The target is a sensor histidine kinase from Acidisarcina polymorpha; the chain shown may be one domain of it.

Target sequence: MLQNAITKTGSLTARSFPNVPRNDPAPESLIAVGRMVAFISHDLRQPLSAILANAEFLSRSDLSEVQRFAYYQEIRRDIYRINELIGYLLECSKGR

Starting binder design: PRRSTPGERAAKRDAFDRADTHLRNAILVAAMNSGDEEGREERRRAIDDAFEDLERAARELDPEDREEARRHIESRRRDIREYLYP

Co-folded model of the target and the binder:
Amino acid sequence: MLQNAITKTGSLTARSFPNVPRNDPAPESLIAVGRMVAFISHDLRQPLSAILANAEFLSRSDLSEVQRFAYYQEIRRDIYRINELIGYLLECSKGR
Amino acid sequence: PRRSTPGERAAKRDAFDRADTHLRNAILVAAMNSGDEEGREERRRAIDDAFEDLERAARELDPEDREEARRHIESRRRDIREYLYP
Repeated sequence: MLQNAITKTGSLTARSFPNVPRNDPAPESLIAVGRMVAFISHDLRQPLSAILANAEFLSRSDLSEVQRFAYYQEIRRDIYRINELIGYLLECSKGR
Repeated sequence: PRRSTPGERAAKRDAFDRADTHLRNAILVAAMNSGDEEGREERRRAIDDAFEDLERAARELDPEDREEARRHIESRRRDIREYLYP
């Protein structure tokens, strides 16, 4: 089951644990992919949360035109950051 | 010691964002190639250089933006440890 995690580090997340032969030829590759996906997911949440917050501020009836434009600019900035990351990932997936 | 105009503040924030984009991309390249010994030192150096540039850009920010930048830099330091050197 999970024999490597407990005996080595006291964690269930070490390398493979079942006695079933691993059919995964590159476990280190899968770990790297998992870390990459976690990092990307984390890095996307920040600008998405900021966009939602700034969109909520834009719905307020007590905004000046200067405030409204500032919130709009923050949303644009966050969208550009997301688009750049997605574009970079697409290029990486093509040109390995 | 004069205050930044709104345009100057925005330019400093843009410079910080560009430095962070370079660091993020360097981290991604290292993560995607973690099994490739060739170029490992070069990828590590790229991360270190980008991190140093990010710290420099943070020091140029207006005071009101510096605490958020400091927290972000700490988050990137953890990202490097957690995702590249577990």

Everything said here about structure and binding comes from computational prediction, and none of it has been measured.

## Trial 1

The first working design is the starting design itself. Take G35->Q/D48->E/I80->L in the binder. G35 lies in a loop, D48 in helix 2 and I80 in helix 3, and none of them has a steady contact with the target. Answer with up, down, or flat: how does the G35->Q/D48->E/I80->L variant affect predicted binding?

Result: Down. The variant is predicted to bind less well, and the model can't place it reliably, so no new contacts can be read for Q35, E48 or L80. Since the old residues had no steady contacts to lose, the contacts don't explain the drop, and the three substitutions can't be told apart. The working design is unchanged.

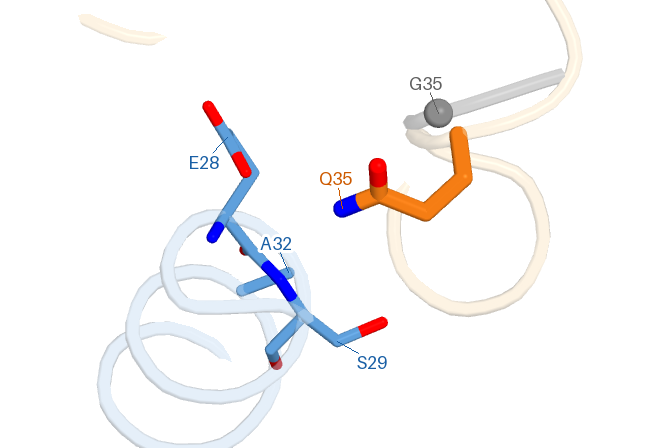
Close-up of G35->Q, with the variant laid onto the earlier design's pose: old side chain gray, new one orange, and target residues E28, S29 and A32 blue. These views use one predicted model apiece and draw its polar contacts as dashes; only those that persist from model to model count as bonds in the text.

## Trial 2

N25 sits in the binder's helix 1, where its side chain rests against the target's Y88. The substitution is N25->D, which is nearly the same size but brings a negative charge. Is the N25->D variant predicted to bind the target more strongly?

Result: No, it appears to bind more weakly. The model gives no dependable position for D25, so its contacts stay unknown. This substitution is alone, so the predicted loss belongs to it. A likely reason is charge: the target's acidic E84 is close to this spot, and a second negative group would be repelled.

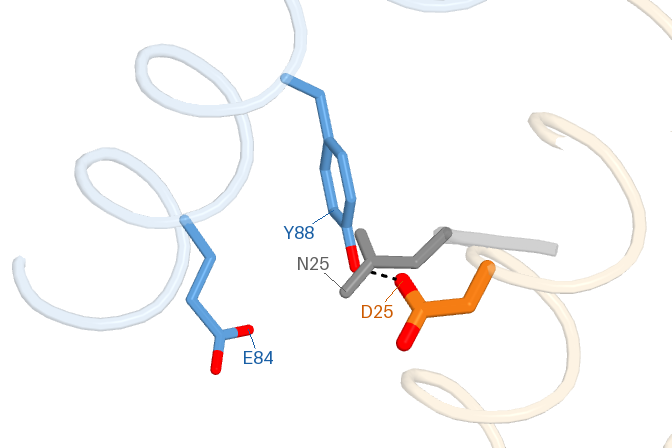
Close-up of N25->D, with target residues E84 and Y88.

## Trial 3

R24, also in helix 1, does several jobs in the working design. It packs against the target's F39, D43 and L85 and forms a salt bridge with E84. Now assume R24->E were introduced, reversing the charge. Is binding to the target predicted to drop?

Result: Yes, predicted to drop. No trustworthy placement emerges for E24. The probable cause is that a negative side chain can't form the salt bridge with E84 and would instead be repelled by it, and by D43 as well. The working design keeps its arginine.

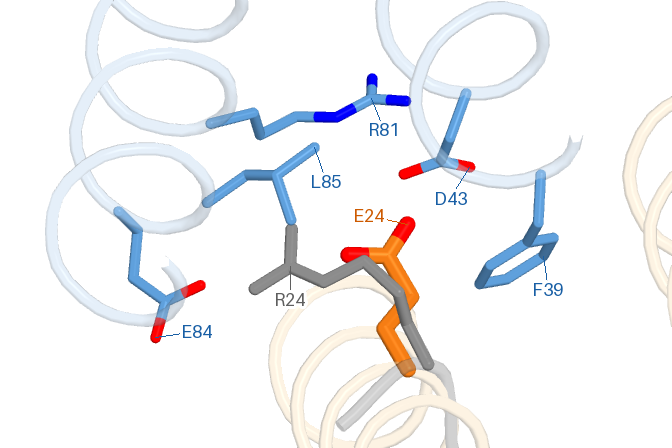
Close-up of R24->E, with the variant laid onto the earlier design's pose and target residues F39, D43, R81, E84 and L85.

## Trial 4

Three substitutions come together: N25->H/V29->L/Y83->H. N25 packs on the target's Y88, and V29, one turn further along helix 1, makes only slight contact with the same tyrosine. Y83, in helix 3, packs on the target's A38 and F39. Answer with up, down, or flat: what happens to predicted binding?

Result: Down. The model is unsure where this variant sits, so the new side chains can't be assigned contacts. One possible factor is that histidine is more polar than tyrosine and suits F39 less well, but the trial can't separate Y83->H from its two companions. None of the three is carried forward.

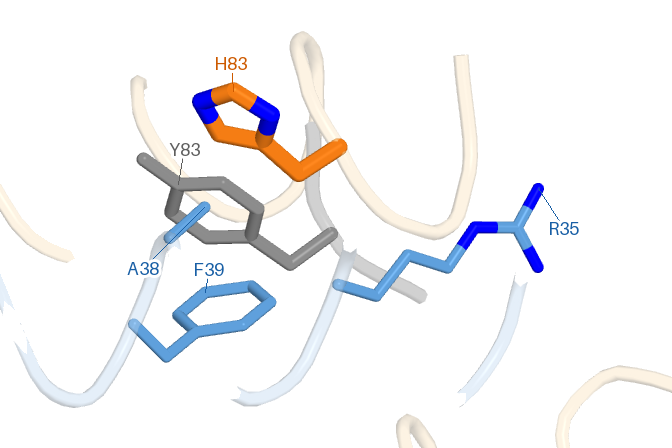
Close-up of Y83->H, with target residues R35, A38 and F39.

## Trial 5

R13, near the start of helix 1, forms a salt bridge with the target's E74, although the like-charged R77 is also close. S34, in a loop, makes slight contact with A32. The substitutions are R13->Y/S34->M. Is this variant predicted to bind the target more strongly?

Result: No, it appears to bind more weakly. Neither Y13 nor M34 receives a position worth interpreting. Tyrosine has no positive charge to offer E74, so the lost salt bridge may contribute, though S34->M could share the blame. The working design stands.

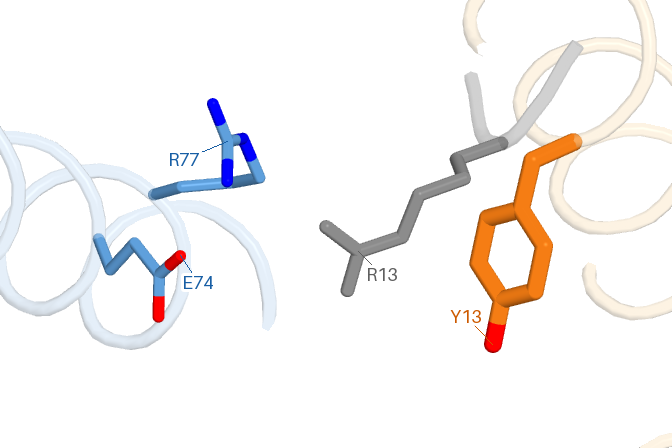
Close-up of R13->Y, with target residues E74 and R77.

## Trial 6

Assume N25->Y/V29->M/H72->E were introduced. N25 packs on the target's Y88, V29 touches Y88 lightly, and H72, in helix 3, has a slight contact with Q46. Is binding to the target predicted to drop?

Result: Yes, a drop is predicted. The modelled complex is too uncertain to show what Y25, M29 or E72 would touch. The contacts don't reveal which substitution is responsible, and the working design remains as it was.

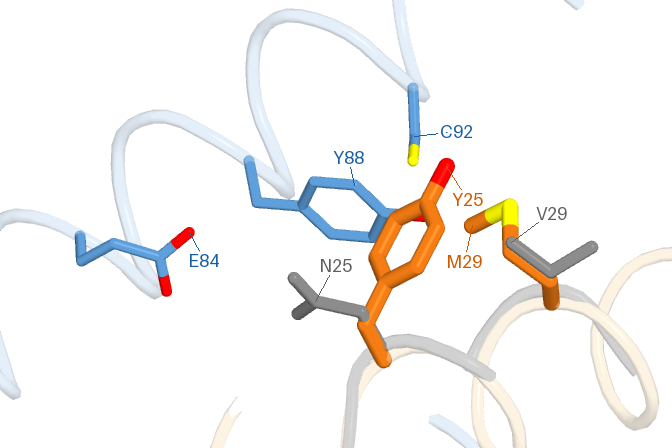
Close-up of N25->Y and V29->M, with the variant laid onto the earlier design's pose and target residues E84, Y88 and C92.

## Trial 7

M32, toward the end of helix 1, packs on the target's M36 and C92. R76, in helix 3, forms a salt bridge with D43. The substitutions are M32->E/R76->W. Answer with up, down, or flat: how does this variant affect predicted binding?

Result: Down. The model can't settle the position of E32 or W76. Both changes look costly on simple chemistry: a charged glutamate is a poor match for M36 and C92, and tryptophan can't pair with D43 as arginine does. How much each contributes is unknown, and neither is kept.

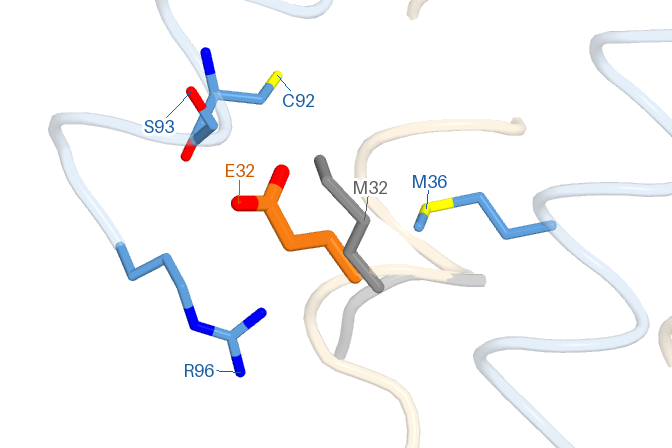
Close-up of M32->E, with the variant laid onto the earlier design's pose and target residues M36, C92, S93 and R96.

## Trial 8

A31, in helix 1, has a slight contact with the target's A32, while E82, in helix 3, has no steady contact. The substitutions are A31->K/E82->V. Is this variant predicted to bind the target more strongly?

Result: No, it appears to bind more weakly. Again the placement is too doubtful to give contacts for K31 or V82. Lysine's charge may suit the nearby M36 and F39 poorly, but E82->V was changed at the same time, so the cause stays open. The working design is still the starting design.

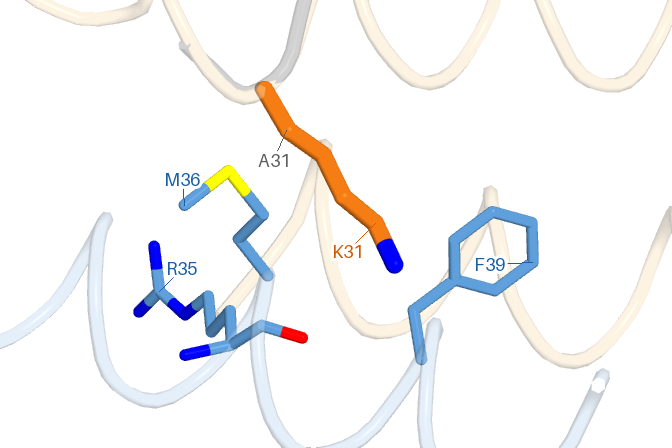
Close-up of A31->K, with the variant laid onto the earlier design's pose and target residues R35, M36 and F39.

## Trial 9

Return to Y83 in helix 3, which packs on the target's A38 and F39. Assume Y83->L were introduced by itself. Is binding to the target predicted to drop?

Result: No, it's predicted to rise, and by a large margin. L83 packs on R35, M36 and F39, and elsewhere the binder's E68 gains a salt bridge with the target's R77. Leucine is smaller than tyrosine and wholly nonpolar, which probably suits M36 and F39. L83 joins the working design.

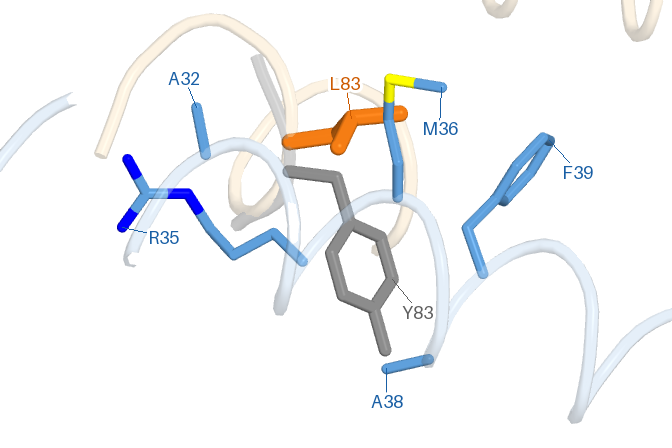
Close-up of Y83->L, with target residues A32, R35, M36, A38 and F39.

## Trial 10

The next variant is R24->Y/R76->V/P86->Q, built on the design with L83. R24 packs on the target's F39 and L85 and pairs with E84. R76 pairs with D43. Both arginines also lie near the like-charged R81. P86, at the binder's end, packs on R35. Answer with up, down, or flat: where does predicted binding go?

Result: Down, and far down. No reliable contacts can be given for Y24, V76 or Q86. Two positive charges disappear at once, and with them the salt bridges to E84 and D43, which is a plausible cause. The share due to P86->Q can't be isolated. The working design keeps all three original residues.

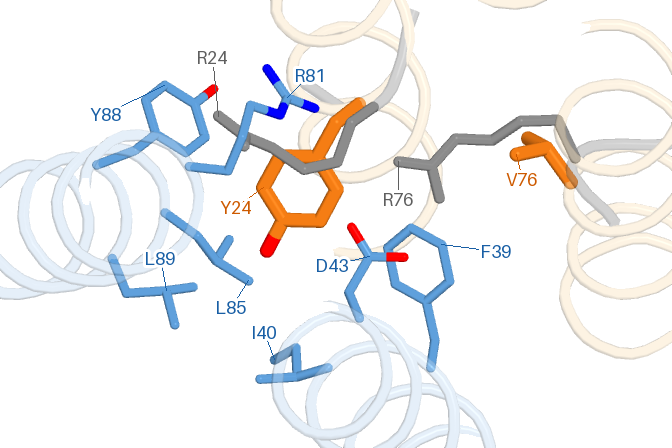
Close-up of R24->Y and R76->V, with the variant laid onto the earlier design's pose and target residues F39, I40, D43, R81, L85, Y88 and L89.

## Trial 11

Two helix 1 positions change together: V29->D/A31->M. V29 has only a slight contact with the target's Y88, and A31 packs on M36. Is this variant predicted to bind the target more strongly?

Result: Yes, it appears to bind more strongly. D29 forms a hydrogen bond to Y88, and M31 packs on R35, M36 and F39. There are losses too: R24 gives up its salt bridge with E84, and L83 no longer packs on R35 or F39. Methionine's longer nonpolar side chain probably covers more of the target than alanine's, but the gain can't be divided between the two substitutions. Both D29 and M31 are carried forward.

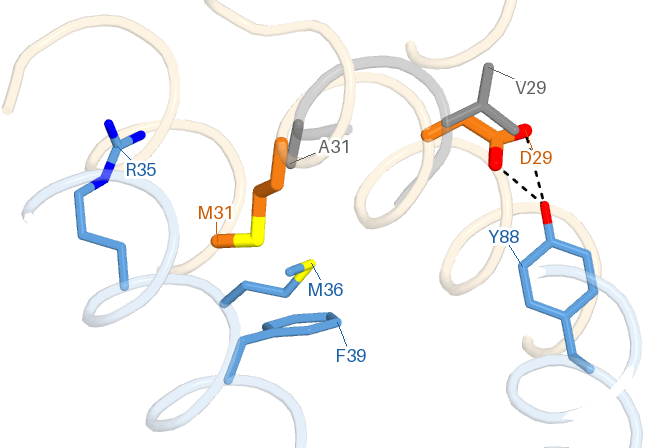
Close-up of A31->M and V29->D, with target residues R35, M36, F39 and Y88.

## Trial 12

Assume R13->Y/M31->N were introduced. R13 forms its salt bridge with the target's E74 and packs on R77, despite the like charge there. M31 packs on R35, M36 and F39. Is binding to the target predicted to drop?

Result: Yes, predicted to drop sharply. The model offers no firm position for Y13 or N31. Asparagine is shorter and more polar than methionine, so it probably covers M36 and F39 less well, while tyrosine lacks the charge that pairs with E74. The two effects can't be separated, and the working design keeps R13 and M31.

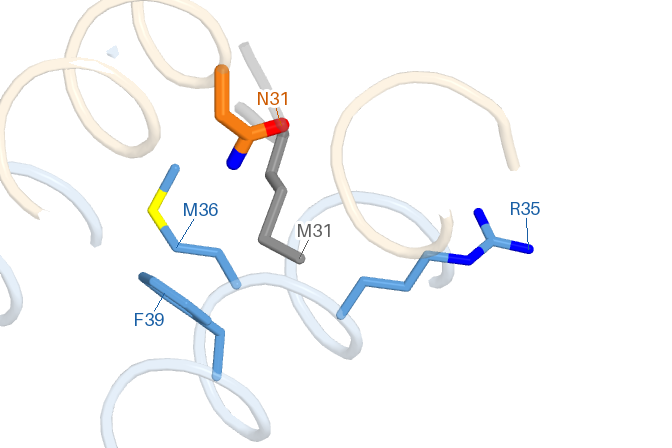
Close-up of M31->N, with target residues R35, M36 and F39.

## Trial 13

N25->D returns, now with D29, M31 and L83 in place. N25 still packs on the target's Y88. Answer with up, down, or flat: how does the N25->D variant affect predicted binding in this new setting?

Result: Down, by a wide margin. D25 can't be placed with confidence here either. The substitution is again alone, so the predicted loss is its own, and repulsion from the nearby E84 remains a reasonable explanation. N25 stays.

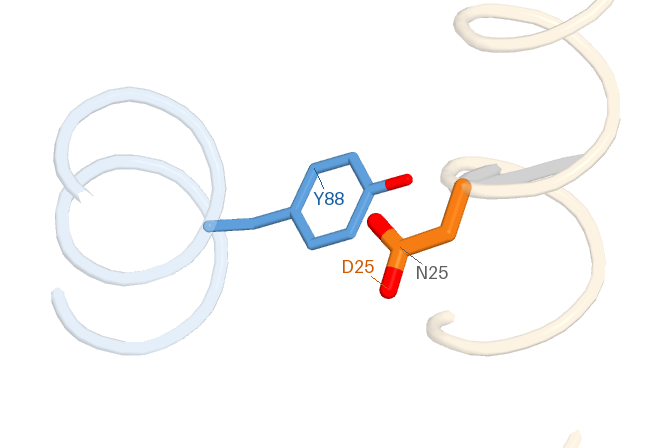
Close-up of N25->D, with the variant laid onto the earlier design's pose and target residue Y88.

## Trial 14

L28 packs on the target's F39, I40 and Y88 from the middle of helix 1, and its neighbor D29 has a hydrogen bond to Y88. The substitutions are L28->R/D29->L. Is this variant predicted to bind the target more strongly?

Result: No, it appears to bind far more weakly. Where R28 and L29 would lie is left unresolved. Arginine brings charge to a nonpolar patch, and leucine's side chain can't make D29's hydrogen bond, so either change could hurt. The working design is kept.

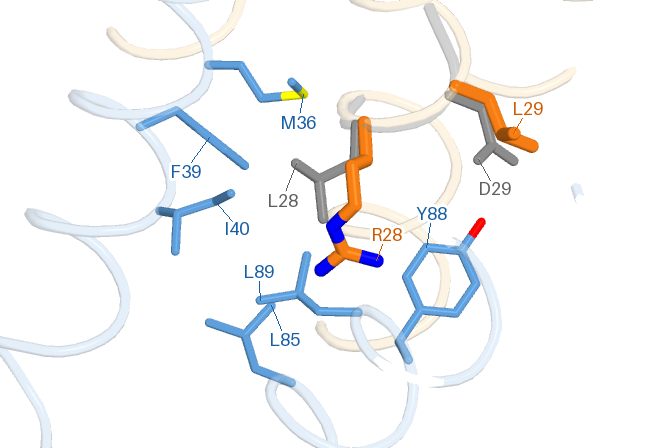
Close-up of L28->R and D29->L, with the variant laid onto the earlier design's pose and target residues M36, F39, I40, L85, Y88 and L89.

## Trial 15

Three substitutions seen earlier in other company are combined: N25->H/D48->E/I80->L. N25 packs on the target's Y88, while D48 and I80 have no steady contacts. Assume all three were introduced. Is binding to the target predicted to drop?

Result: No, it's predicted to rise. H25 forms a hydrogen bond to E84 and packs on both E84 and Y88, while E48 and L80 now pack on the target's L2. The whole pose shifts: T21 packs on E84, and R24 trades its packing on D43 for a salt bridge there and adds a hydrogen bond to the backbone of R81. Histidine probably helps by offering E84 a polar partner without a negative charge, but the credit can't be assigned to one substitution. All three enter the working design.

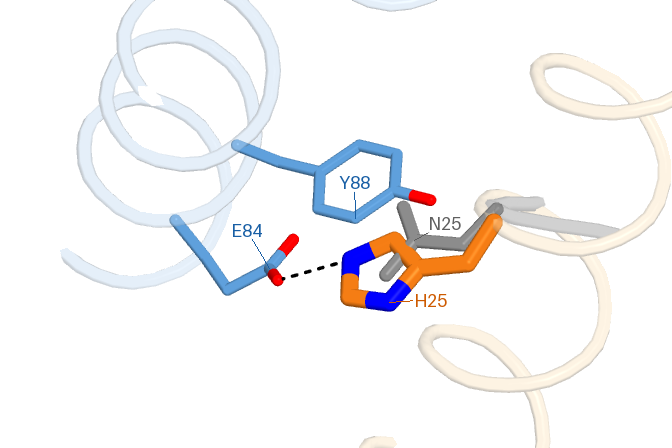
Close-up of N25->H, with target residues E84 and Y88.

## Trial 16

The variant is R44->E/P86->A. R44, in helix 2, has no steady target contact, and P86 packs on the target's R35. Answer with up, down, or flat: what is the predicted effect on binding?

Result: Down, and by a large margin. E44 still has no steady contact, and A86 keeps only a slight one with R35. The pose shifts, costing R24's hydrogen bond to the backbone of R81, H25's packing on E84 and L28's packing on L89. Alanine is smaller than proline and may cover R35 less well, but these modest contact losses don't fully explain so large a fall. Neither substitution is kept.

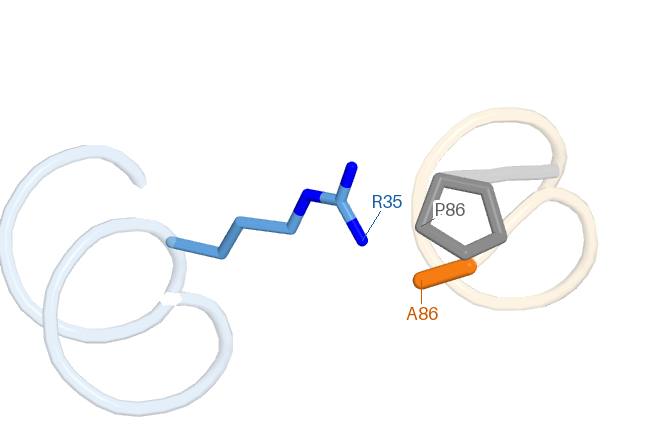
Close-up of P86->A, with the old binder laid onto the new pose and target residue R35.

## The design that results

The best design overall is the one reached in trial 15. It carries N25->H, V29->D, A31->M, D48->E, I80->L and Y83->L, and is predicted to bind far better than the starting design.

Final design: PRRSTPGERAAKRDAFDRADTHLRHAILDAMMNSGDEEGREERRRAIEDAFEDLERAARELDPEDREEARRHIESRRRDLRELLYP

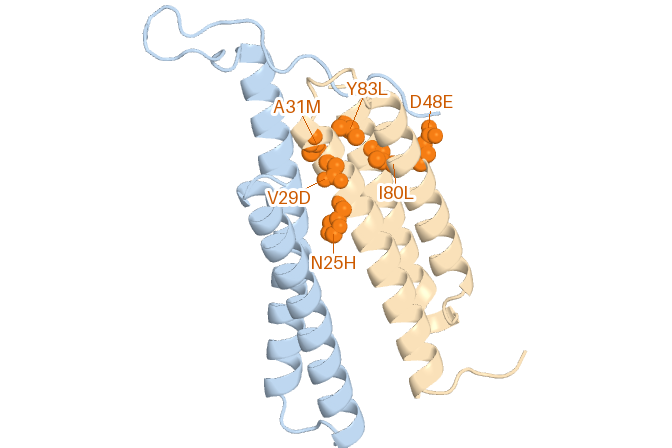
The whole final complex, with the target pale blue, the binder pale orange, and the side chains that differ from the start shown as orange spheres.

## What this target wants from a binder

The predictions favor a binder whose helix 1 carries most of the interface, with helix 3 in support. The nonpolar part of the target, around M36, F39, I40 and Y88, calls for nonpolar side chains at 28, 31, 32 and 83. Y83->L is the clearest case, because it was tried alone. Charged or more polar replacements at these positions fared worse, though always alongside other changes.

Around that patch, charge needs to match. R24 faces E84 and D43, and reversing its charge alone was predicted to hurt. R76 pairs with D43 and R13 with E74, and variants lacking them did worse, again in company. D17 pairs with R77 but was never varied.

Position 25 should avoid a negative charge near E84, since aspartate failed there alone in two settings. Histidine is favored in the final design, yet it did worse in an earlier combination, so its value may depend on its surroundings. The same caution applies to E48 and L80, which pack on L2 only in the later pose. At 29, aspartate's hydrogen bond to Y88 looks useful, while leucine did worse in both combinations that included it. Keeping P86 against R35 also looks prudent, although no trial tested it alone.